# Editing a minibinder against an AbrB/MazE/SpoVT family protein

The target was an AbrB/MazE/SpoVT family DNA-binding domain-containing protein from Chloroflexota, or possibly one domain of it.

Target sequence: MERAHQTISGDGLQIPLPLMQRYGLQPGAQVVLELGVEGIRVLPALAHRAKIESRALRHLLRHLGDAVTIEARQREDAWRVTVFASDSLRPIGELIYDLAGDFLEKPSTPLETMRRRAVEVMGDQ

Starting minibinder, 91 residues: DDEEIRLIARLVINHLVNALRRHGLNPKPVGREDYFRHREFAKQLPKIADISEEMERMAEIMEKYRKGELTDEDLEEAEELADRIIEKLNQ

Computed backbone of the complex, before any changes:
């Protein structure tokens, strides 16, 4: 966990560009401010779905192979990546990531379950 | 890197299939085949994004990969091409 001290000015809160770049934020990038009782979270908006999809596909390629496709949709508090058996486009599970892009194992479909469902889909064809 | 180039290719194909679907086009089921030079997609690409040059260059890189001739420079170029293709498909 990294911490930084900042002072609010007449221009508001400014985050140094090198810190923003560590999270993939470049000048002109759009962000989402998640305002809550615990504070403010700054989340990248437009490029973040592609990063979630890349992480999910990398994970799936390593463990299930290349016979799947995915579709990422943002929900109120998480990214839901639906996994389809490629040839049938039947859903076989989902991978859940938090808004910052970290994998959440508990709400996600276990790899073994998705592997079993993928075999069942191929067998039905 | 064998795993990395396969991931790049799958990422582009996944986005292409989703973009075709958004435009009401019916993509064929995606198997293990490389669609960068797919004749059916080549006809539809101008309607969904200006990516014909990027797709052709990706096809050339994938051909080098299949021949065992992929270089580190080719892999870096494939990453840049994929980023551009994905960006254009999601505009």
């Amino acid at each position: 966990m990294e911490r930084a001290h900042q002072t609010i000015s007449g221009d508001g809160l400014q985050i140094p560009l090198p810190l923003m770049q560590r999270y993939g934020l470049q000048p002109g990038a759009q962000v989402v401010l998640e305002l809550g009782v615990e504070g403010i979270r700054v989340l990248p908006a437009l490029a973040h779905r592609a990063k979630i999809e890349s992480r999910a596909l990398r994970h799936l390629l390593r463990h299930l192979g290349d016979a799947v496709t995915i579709e990422a949709r943002q929900r109120e508090d998480a990214w839901r990546v639906t996994v389809f058996a490629s040839d049938s486009l039947r859903p076989i599970g989902e991978l859940i990531y938090d808004l910052a892009g970290d994998f959440l194992e508990k709400p996600s479909t276990p790899l073994e379950t998705m592997r079993r469902r993928a075999v069942e889909v191929m067998g039905d064809q | 890197d064998d795993e990395e180039i396969r991931l790049i290719a799958r990422l582009v194909i996944n986005h292409l299939v989703n973009a075709l679907r958004r435009h009401g086009l019916n993509p064929k089921p995606v198997g293990r085949e490389d669609y960068f030079r797919h004749r059916e997609f080549a006809k539809q690409l101008p309607k969904i994004a200006d990516i014909s040059e990027e797709m052709e260059r990706m096809a050339e890189i994938m051909e080098k990969y299949r021949k065992g001739e992929l270089t580190d420079e080719d892999l870096e170029e494939a990453e840049e091409l994929a980023d551009r293709i994905i960006e254009k498909l999601n505009q």

The site centred on a target helix that mixed charged side chains (Arg49, Glu53, Arg58, Arg62) with hydrophobic ones (Leu57, Leu61). Beside it lay a strand carrying Val68 to Glu71, and loops holding Asp66, Ser86 and Asp87. The starting binder met this surface mainly with its first helix.

All structures and outcomes here were computed, not measured. At each step a script edited the best binder so far, called the parent.

## 1. Glu3 to Met, Glu4 to Lys, Leu7 to Ile, Val30 to Glu

In the binder's first helix, Glu3 and Glu4 formed salt bridges with target Arg62 and Arg58 respectively, while Leu7 lay against target Leu57, Arg58 and Leu61. Val30, in a loop, had no lasting contact. Compared with the parent, the binder carrying all four edits showed about the same predicted affinity.

Met3 rested on target Arg58, Ile7 met Ser54, Leu57 and Arg58, and the other two new residues found no partner. New packing may have offset the lost salt bridges. The parent was kept.

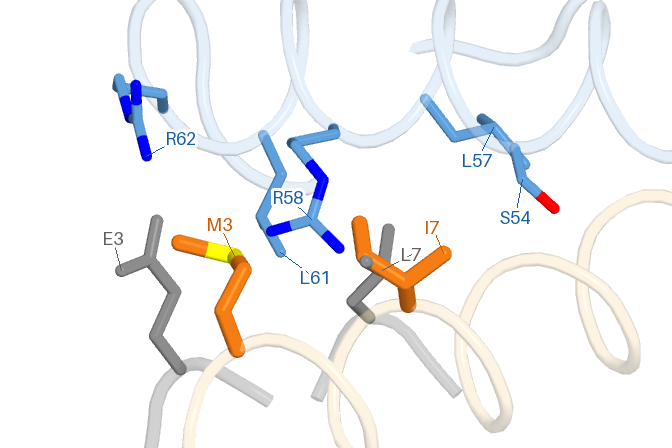
Leu7 to Ile and Glu3 to Met near target Leu57, Arg58 and Arg62, with old side chains in gray, new ones in orange and target residues in blue. Dashes in these pictures mark polar contacts in a single prediction; some don't hold up in repeat predictions, and the text doesn't count them.

## 2. Arg10 to Tyr

Binder Arg10, in the first helix, hydrogen-bonded to the backbone of target Asp66 and Val68. Next to the parent, the tyrosine variant was predicted to bind about equally well, and it was not adopted.

Tyr10 kept the Val68 bond and added packing against target Leu57 and Leu61, while binder Arg6 lost its salt bridge to Asp66. The ring seems to have traded polar contacts evenly for hydrophobic ones.

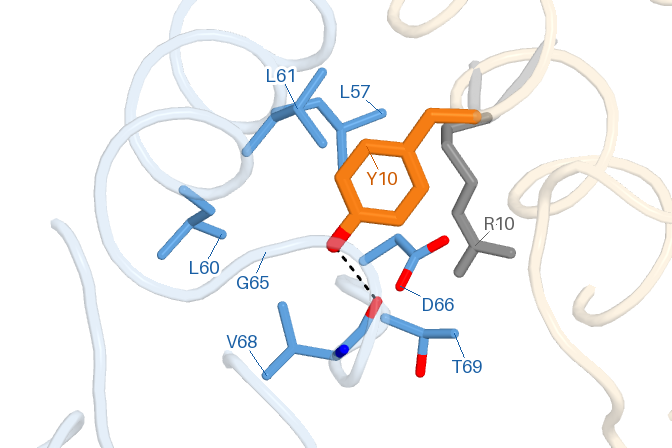
Arg10 to Tyr among target Leu57, Leu61, Asp66 and Val68.

## 3. Val30 to His

The binder's loop residue Val30 had no stable hold on the target. The histidine variant showed essentially unchanged binding in the model.

His30 found no partner either, which probably explains the indifference. Valine stayed.

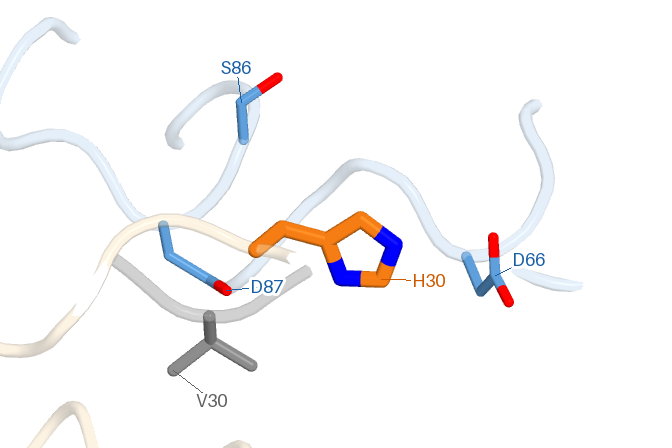
Val30 to His, with target Asp66, Ser86 and Asp87.

## 4. His15 to Gln, Arg32 to Gly

His15, in the binder's first helix, hydrogen-bonded to target Glu53, and loop residue Arg32 grazed target Asp66. With both edits, the binder was expected to bind about as strongly as before.

Gln15 preserved the hydrogen bond, as an amide readily can, and Gly32 gave up only a marginal contact. The parent remained in place.

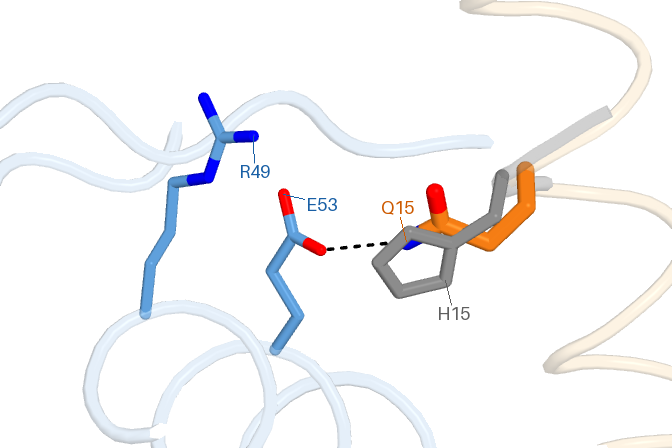
His15 to Gln beside target Arg49 and Glu53.

## 5. Arg6 to Ile, Leu7 to Trp, Asn18 to Glu, Val30 to Gln

Binder Arg6 touched target Leu61 and paired with Asp66. Leu7 sat on the target helix, Asn18 hydrogen-bonded to the backbone of target Ile70, and Val30 was free. Together, the edits decreased predicted affinity and were discarded.

The variant could not be placed reliably. Tryptophan may have been too bulky, and glutamate cannot donate a hydrogen bond as asparagine does, but no single edit could be blamed.

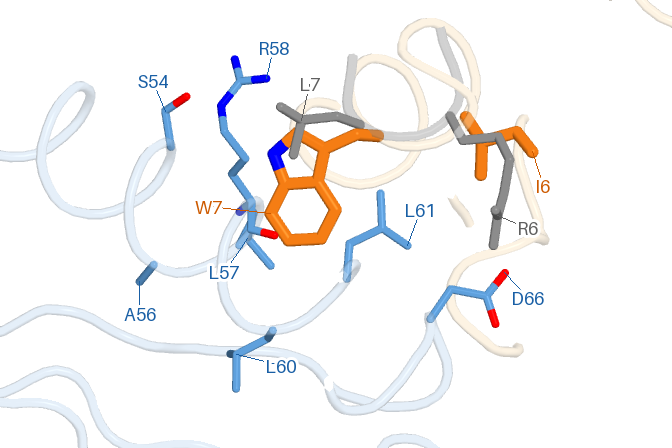
Leu7 to Trp and Arg6 to Ile, overlaid on the parent's pose, near target Leu57, Arg58, Leu61 and Asp66.

## 6. Glu4 to Val

Binder Glu4 formed a salt bridge with target Arg58. Relative to the parent, the binder carrying valine showed a loss of predicted affinity, so Glu4 stayed.

No dependable pose emerged. Losing the charge pair is unlikely to be the whole reason, since lysine was tolerated among the edits of step 1. Valine's weak tendency to form helices may have contributed.

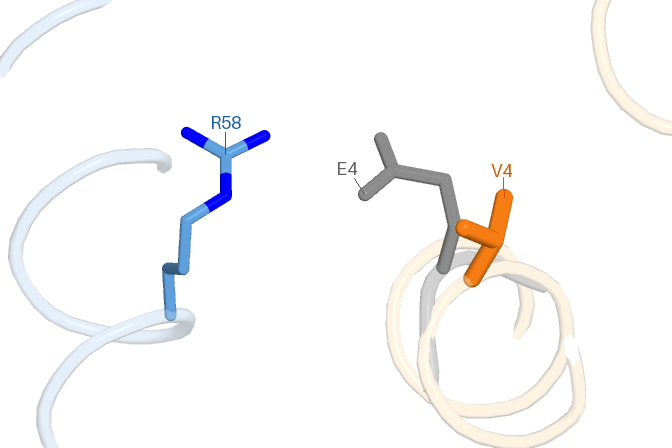
Glu4 to Val next to target Arg58.

## 7. Gly31 to Val

Gly31, in a binder loop, made no consistent contact. The valine variant was predicted to bind better than the parent, and replaced it.

Val31 brushed target Ser86, and binder Arg21 settled against target Phe84, although Arg10 lost its bond to the target's Asp66 backbone. With so light a direct contact, valine may have helped partly by restricting a flexible loop.

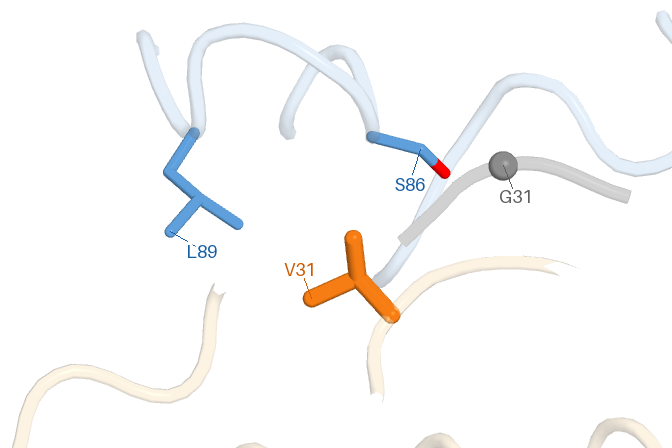
Gly31 to Val near target Ser86 and Leu89, with the earlier binder overlaid on the variant's pose.

## 8. Ala42 to Leu

Ala42, in the binder's second helix, did not engage the target. The leucine variant showed poorer predicted binding and was dropped.

Its placement was uncertain, and contacts did not explain the loss. The larger side chain may have disturbed the binder's own fold.

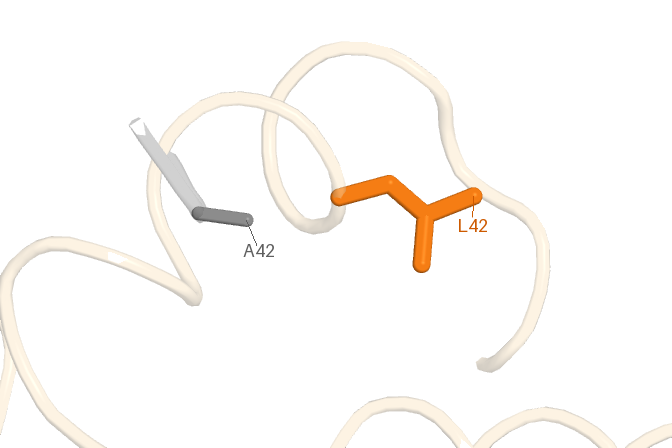
Ala42 to Leu, overlaid on the parent's pose, with no target residue close enough to draw.

## 9. Leu7 to Ser

In this parent, binder Leu7 nestled against target Leu57 and Arg58. Edited to serine, the binder was expected to bind far less strongly, and leucine was retained.

There was no trustworthy pose to inspect. A small polar side chain probably could not cover Leu57 and the hydrocarbon stem of Arg58.

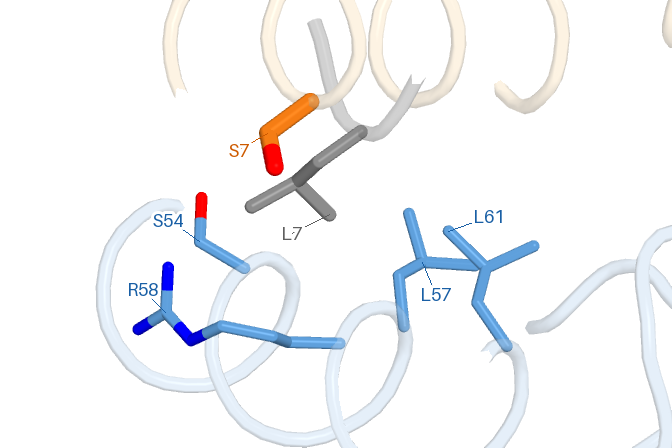
Leu7 to Ser facing target Ser54, Leu57, Arg58 and Leu61.

## 10. Asn18 to Arg, Arg32 to Ile

Binder Asn18 bonded to the backbone of target Ile70, and Arg32 by now formed a salt bridge with target Asp87. The pair of edits sharply decreased computed affinity and was rejected.

The model settled on no clear arrangement. Either polar interaction might have been missed, though this was the second setback involving a replacement of Asn18.

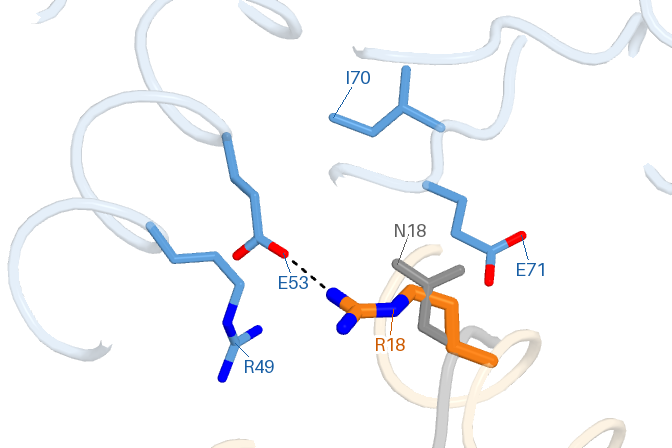
Asn18 to Arg near target Glu53, Ile70 and Glu71.

## 11. Val31 to Glu

Binder Val31 lightly touched target Ser86. Against the parent, the binder carrying glutamate showed a loss of modelled affinity, so valine stayed.

Glu31 had no steady partner, and the salt bridge from binder Arg32 to target Asp87 disappeared. A negative charge may be unwelcome near that acidic target loop.

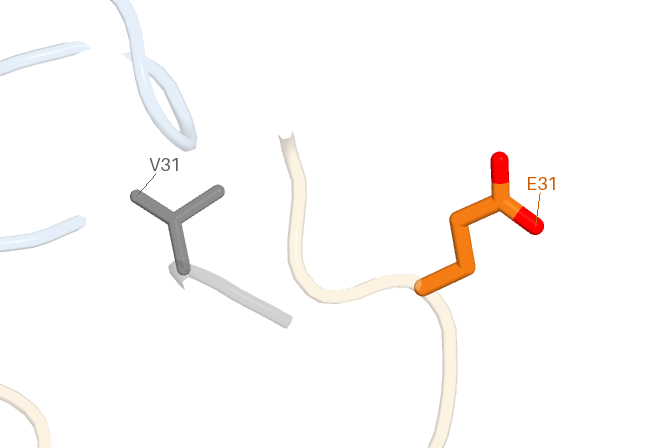
Val31 to Glu, with the parent overlaid on the variant's pose and no target residue near enough to draw.

## 12. His15 to Asn, Asn26 to Asp, Arg39 to Asn, Glu87 to Phe

Binder His15 bonded to target Glu53, and loop residue Asn26 skimmed target Leu89. The binder's Arg39, in a loop, and Glu87, in its fourth helix, had no regular contacts. This variant was predicted to bind better than the parent, and all four edits were carried forward.

Asn15 kept the Glu53 bond, while Asp26 and Asn39 were unengaged. Phe87 just reached target Gly24 and Leu46, binder Asn90 also met Leu46, and binder Glu3 gained a salt bridge to target Arg58. More cover for the hydrophobic Leu46 plausibly helped, but the edits were not tested separately.

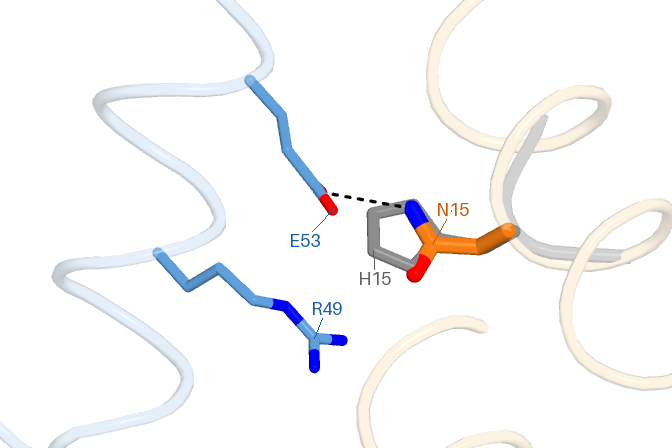
His15 to Asn beside target Arg49 and Glu53, with the earlier binder overlaid on the variant's pose.

## 13. Leu11 to Ile

Leu11, in the binder's first helix, lay against target Glu53 and Leu57. The isoleucine variant showed better predicted binding and became the parent.

Ile11 met target Ser54 and Leu57, while binder Asn15 lost its bond to Glu53. Isoleucine branches closer to the backbone, a shape that apparently fitted better alongside the binder's Leu7.

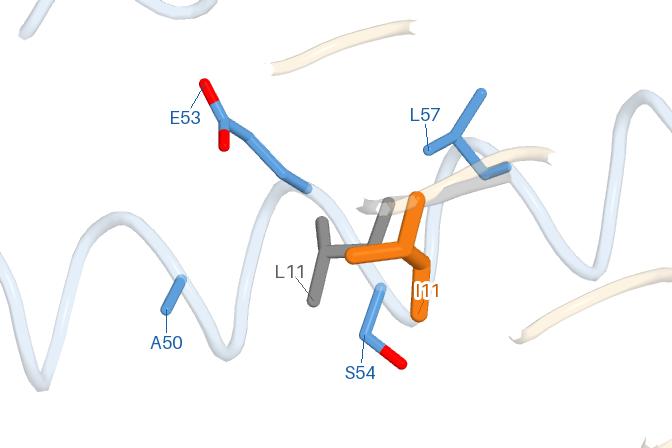
Leu11 to Ile against target Ala50, Glu53, Ser54 and Leu57.

## 14. Glu4 to Tyr, Val31 to Thr, Arg32 to Leu, Ile86 to Thr

Binder Glu4 paired with target Arg58, Val31 rested on target Ser86, and Arg32 grazed target Asp87. Ile86, in the binder's fourth helix, had no persistent contact. With these edits, the binder was expected to bind much less strongly, and none was kept.

No new side chain held on to the target, and Arg58 lost its salt bridges to both Glu3 and Glu4. Weakening several parts of the interface at once probably added up.

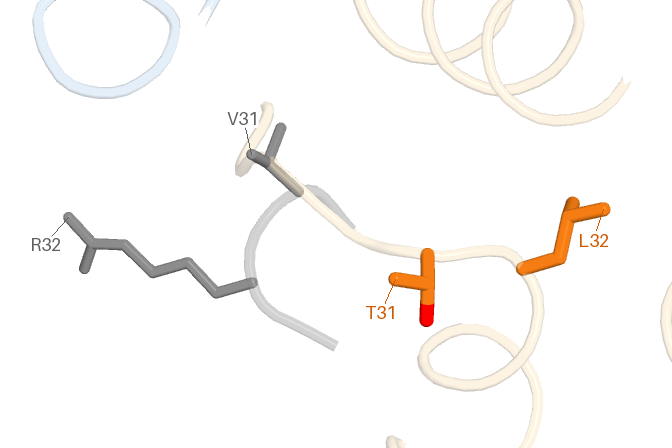
Arg32 to Leu and Val31 to Thr, with the parent overlaid on the variant's pose and no target residue within drawing range.

## 15. Leu7 to Val

Binder Leu7 still covered target Leu57 and Arg58. Shortening it to valine greatly decreased predicted affinity, and the parent stood.

Val7 reached only Arg58. Binder Glu3 also lost its salt bridge to that arginine, and Arg21 left target Phe84. In this setting, valine seemed too short to complete the packing around Leu57.

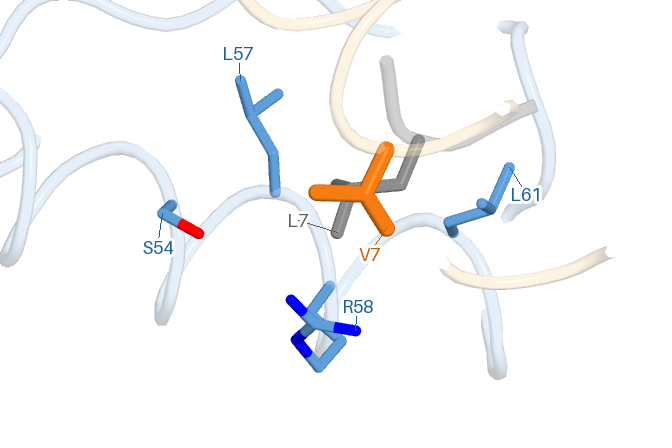
Leu7 to Val opposite target Ser54, Leu57, Arg58 and Leu61.

## 16. Leu7 to Val, Ile86 to Val

The same edit of Leu7, which touched target Leu57 and Arg58, came with a trim of the binder's unengaged Ile86. In comparison to the parent, this binder showed little change in predicted affinity and was not adopted.

Val7 again reached only Arg58, but Val86 met target Leu46 and binder Val17 met target Thr69. The second edit appeared to compensate for the first, perhaps by letting the binder sit differently.

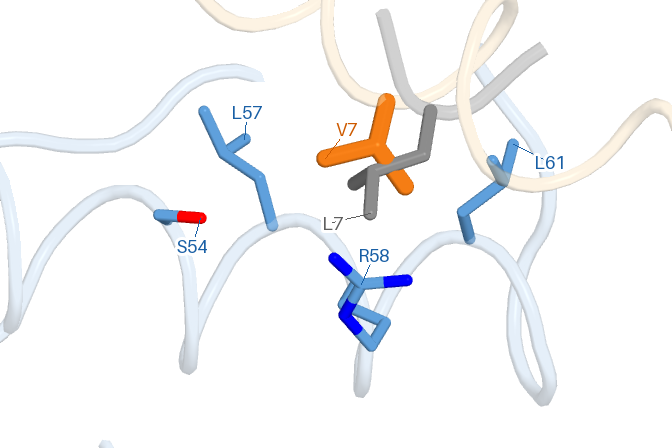
Leu7 to Val, with target Ser54, Leu57, Arg58 and Leu61.

## 17. Leu7 to Val, Asn18 to Leu

In the parent, Leu7 lay on the target helix and Asn18 bonded to the backbone of target Ile70. The double variant was predicted to bind worse and was set aside.

Val7 touched only target Arg58, and Leu18 exchanged the backbone bond for packing against target Glu71. Binder Asn15 regained target Glu53, and Val17 met target Thr69. The loss was milder than with Val7 alone, suggesting that these contacts helped and that Asn18 was not indispensable.

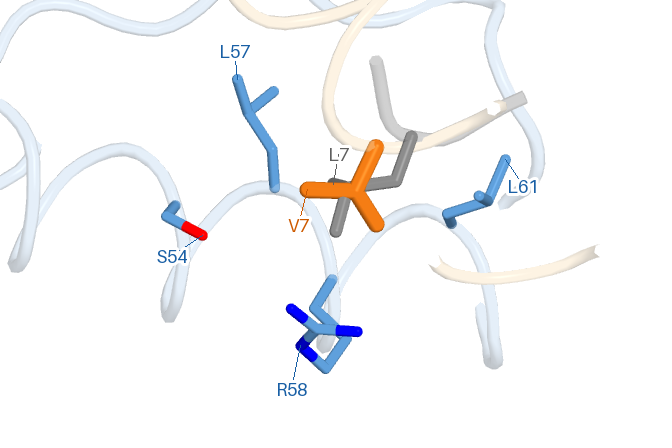
Leu7 to Val near target Ser54, Leu57 and Arg58.

## 18. Ile86 to Val

Binder Ile86, which lacked a steady contact, was now edited alone. The variant showed roughly unchanged computed binding, and isoleucine stayed.

Val86 made no lasting contact either, and binder Ile11 slipped off target Ser54. The benefit in step 16 therefore seemed to depend on Val7.

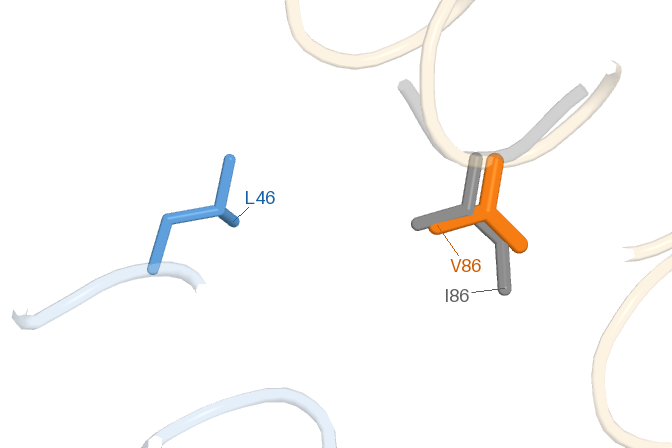
Ile86 to Val near target Leu46.

## 19. Leu7 to Val, Ile11 to Leu

These binder residues sat one helical turn apart, Leu7 on target Leu57 and Arg58, and Ile11 on target Ser54 and Leu57. With both edited, the binder was expected to bind more strongly, and the pair was kept.

Val7 met target Ser54 and Arg58, while Leu11 covered Glu53 and Leu57. Binder Asn15 hydrogen-bonded to both target Arg49 and Glu53, and Glu3 added packing against Arg58. Each edit alone was the less favored choice in steps 13 and 15, so the positions appeared coupled: leucine's reach at 11 may have complemented the shorter valine at 7.

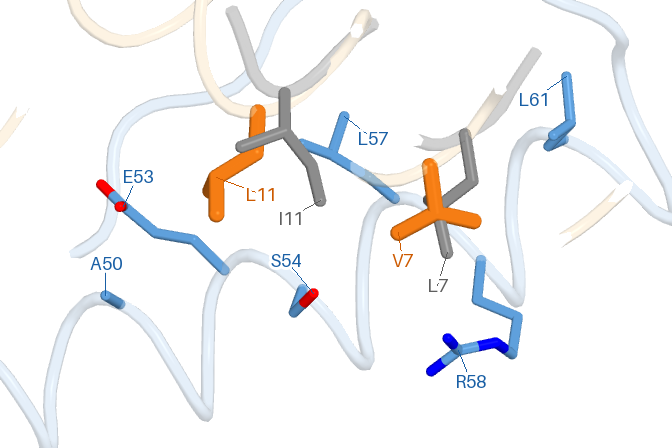
Leu7 to Val and Ile11 to Leu against target Glu53, Ser54, Leu57 and Arg58.

## What this target wants from a binder

The best design came from step 19, with a confidently modelled interface and far better predicted binding than the start. It carried Leu7 to Val, His15 to Asn, Asn26 to Asp, Gly31 to Val, Arg39 to Asn and Glu87 to Phe, with position 11 back at leucine.

Final sequence: DDEEIRVIARLVINNLVNALRRHGLDPKPVVREDYFRHNEFAKQLPKIADISEEMERMAEIMEKYRKGELTDEDLEEAEELADRIIFKLNQ

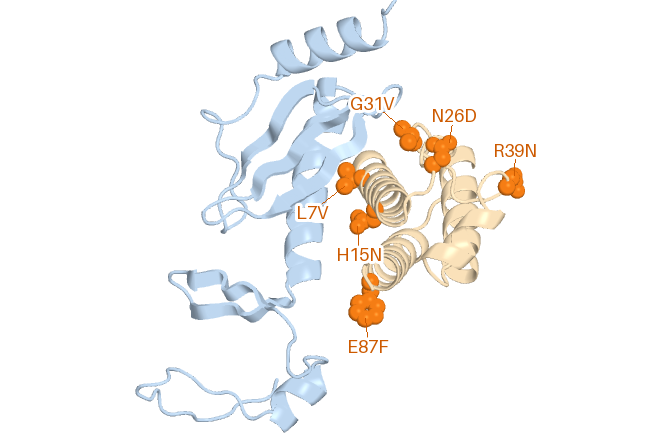
The final complex, with the target in pale blue, the binder in pale orange and side chains that differ from the start as orange spheres.

The predictions favored an interface carried by the binder's first helix, with aliphatic side chains at 7 and 11 covering the target helix around Leu57. These were best chosen as a pair: Val7 with Leu11 led, followed by Leu7 with Ile11.

Polar residues framed that patch. Binder Glu3 and Glu4 met the target's Arg58, with Glu3 also reaching Arg62, and Asn15 bonded to target Arg49 and Glu53. Binder Arg10, Asn14 and Asn18 hydrogen-bonded to the target strand's backbone at Val68 and Ile70, though tyrosine also served at 10 and position 14 was never varied. At the edges, the favored design placed hydrophobic residues, with Pro27 on target Leu89, Val31 on target Ser86, and Ile86 and Phe87 on target Leu46.

The predictions argued against serine at binder position 7, valine at 4, glutamate at 31 and leucine at 42, and against shortening Leu7 beside Ile11 without a compensating edit.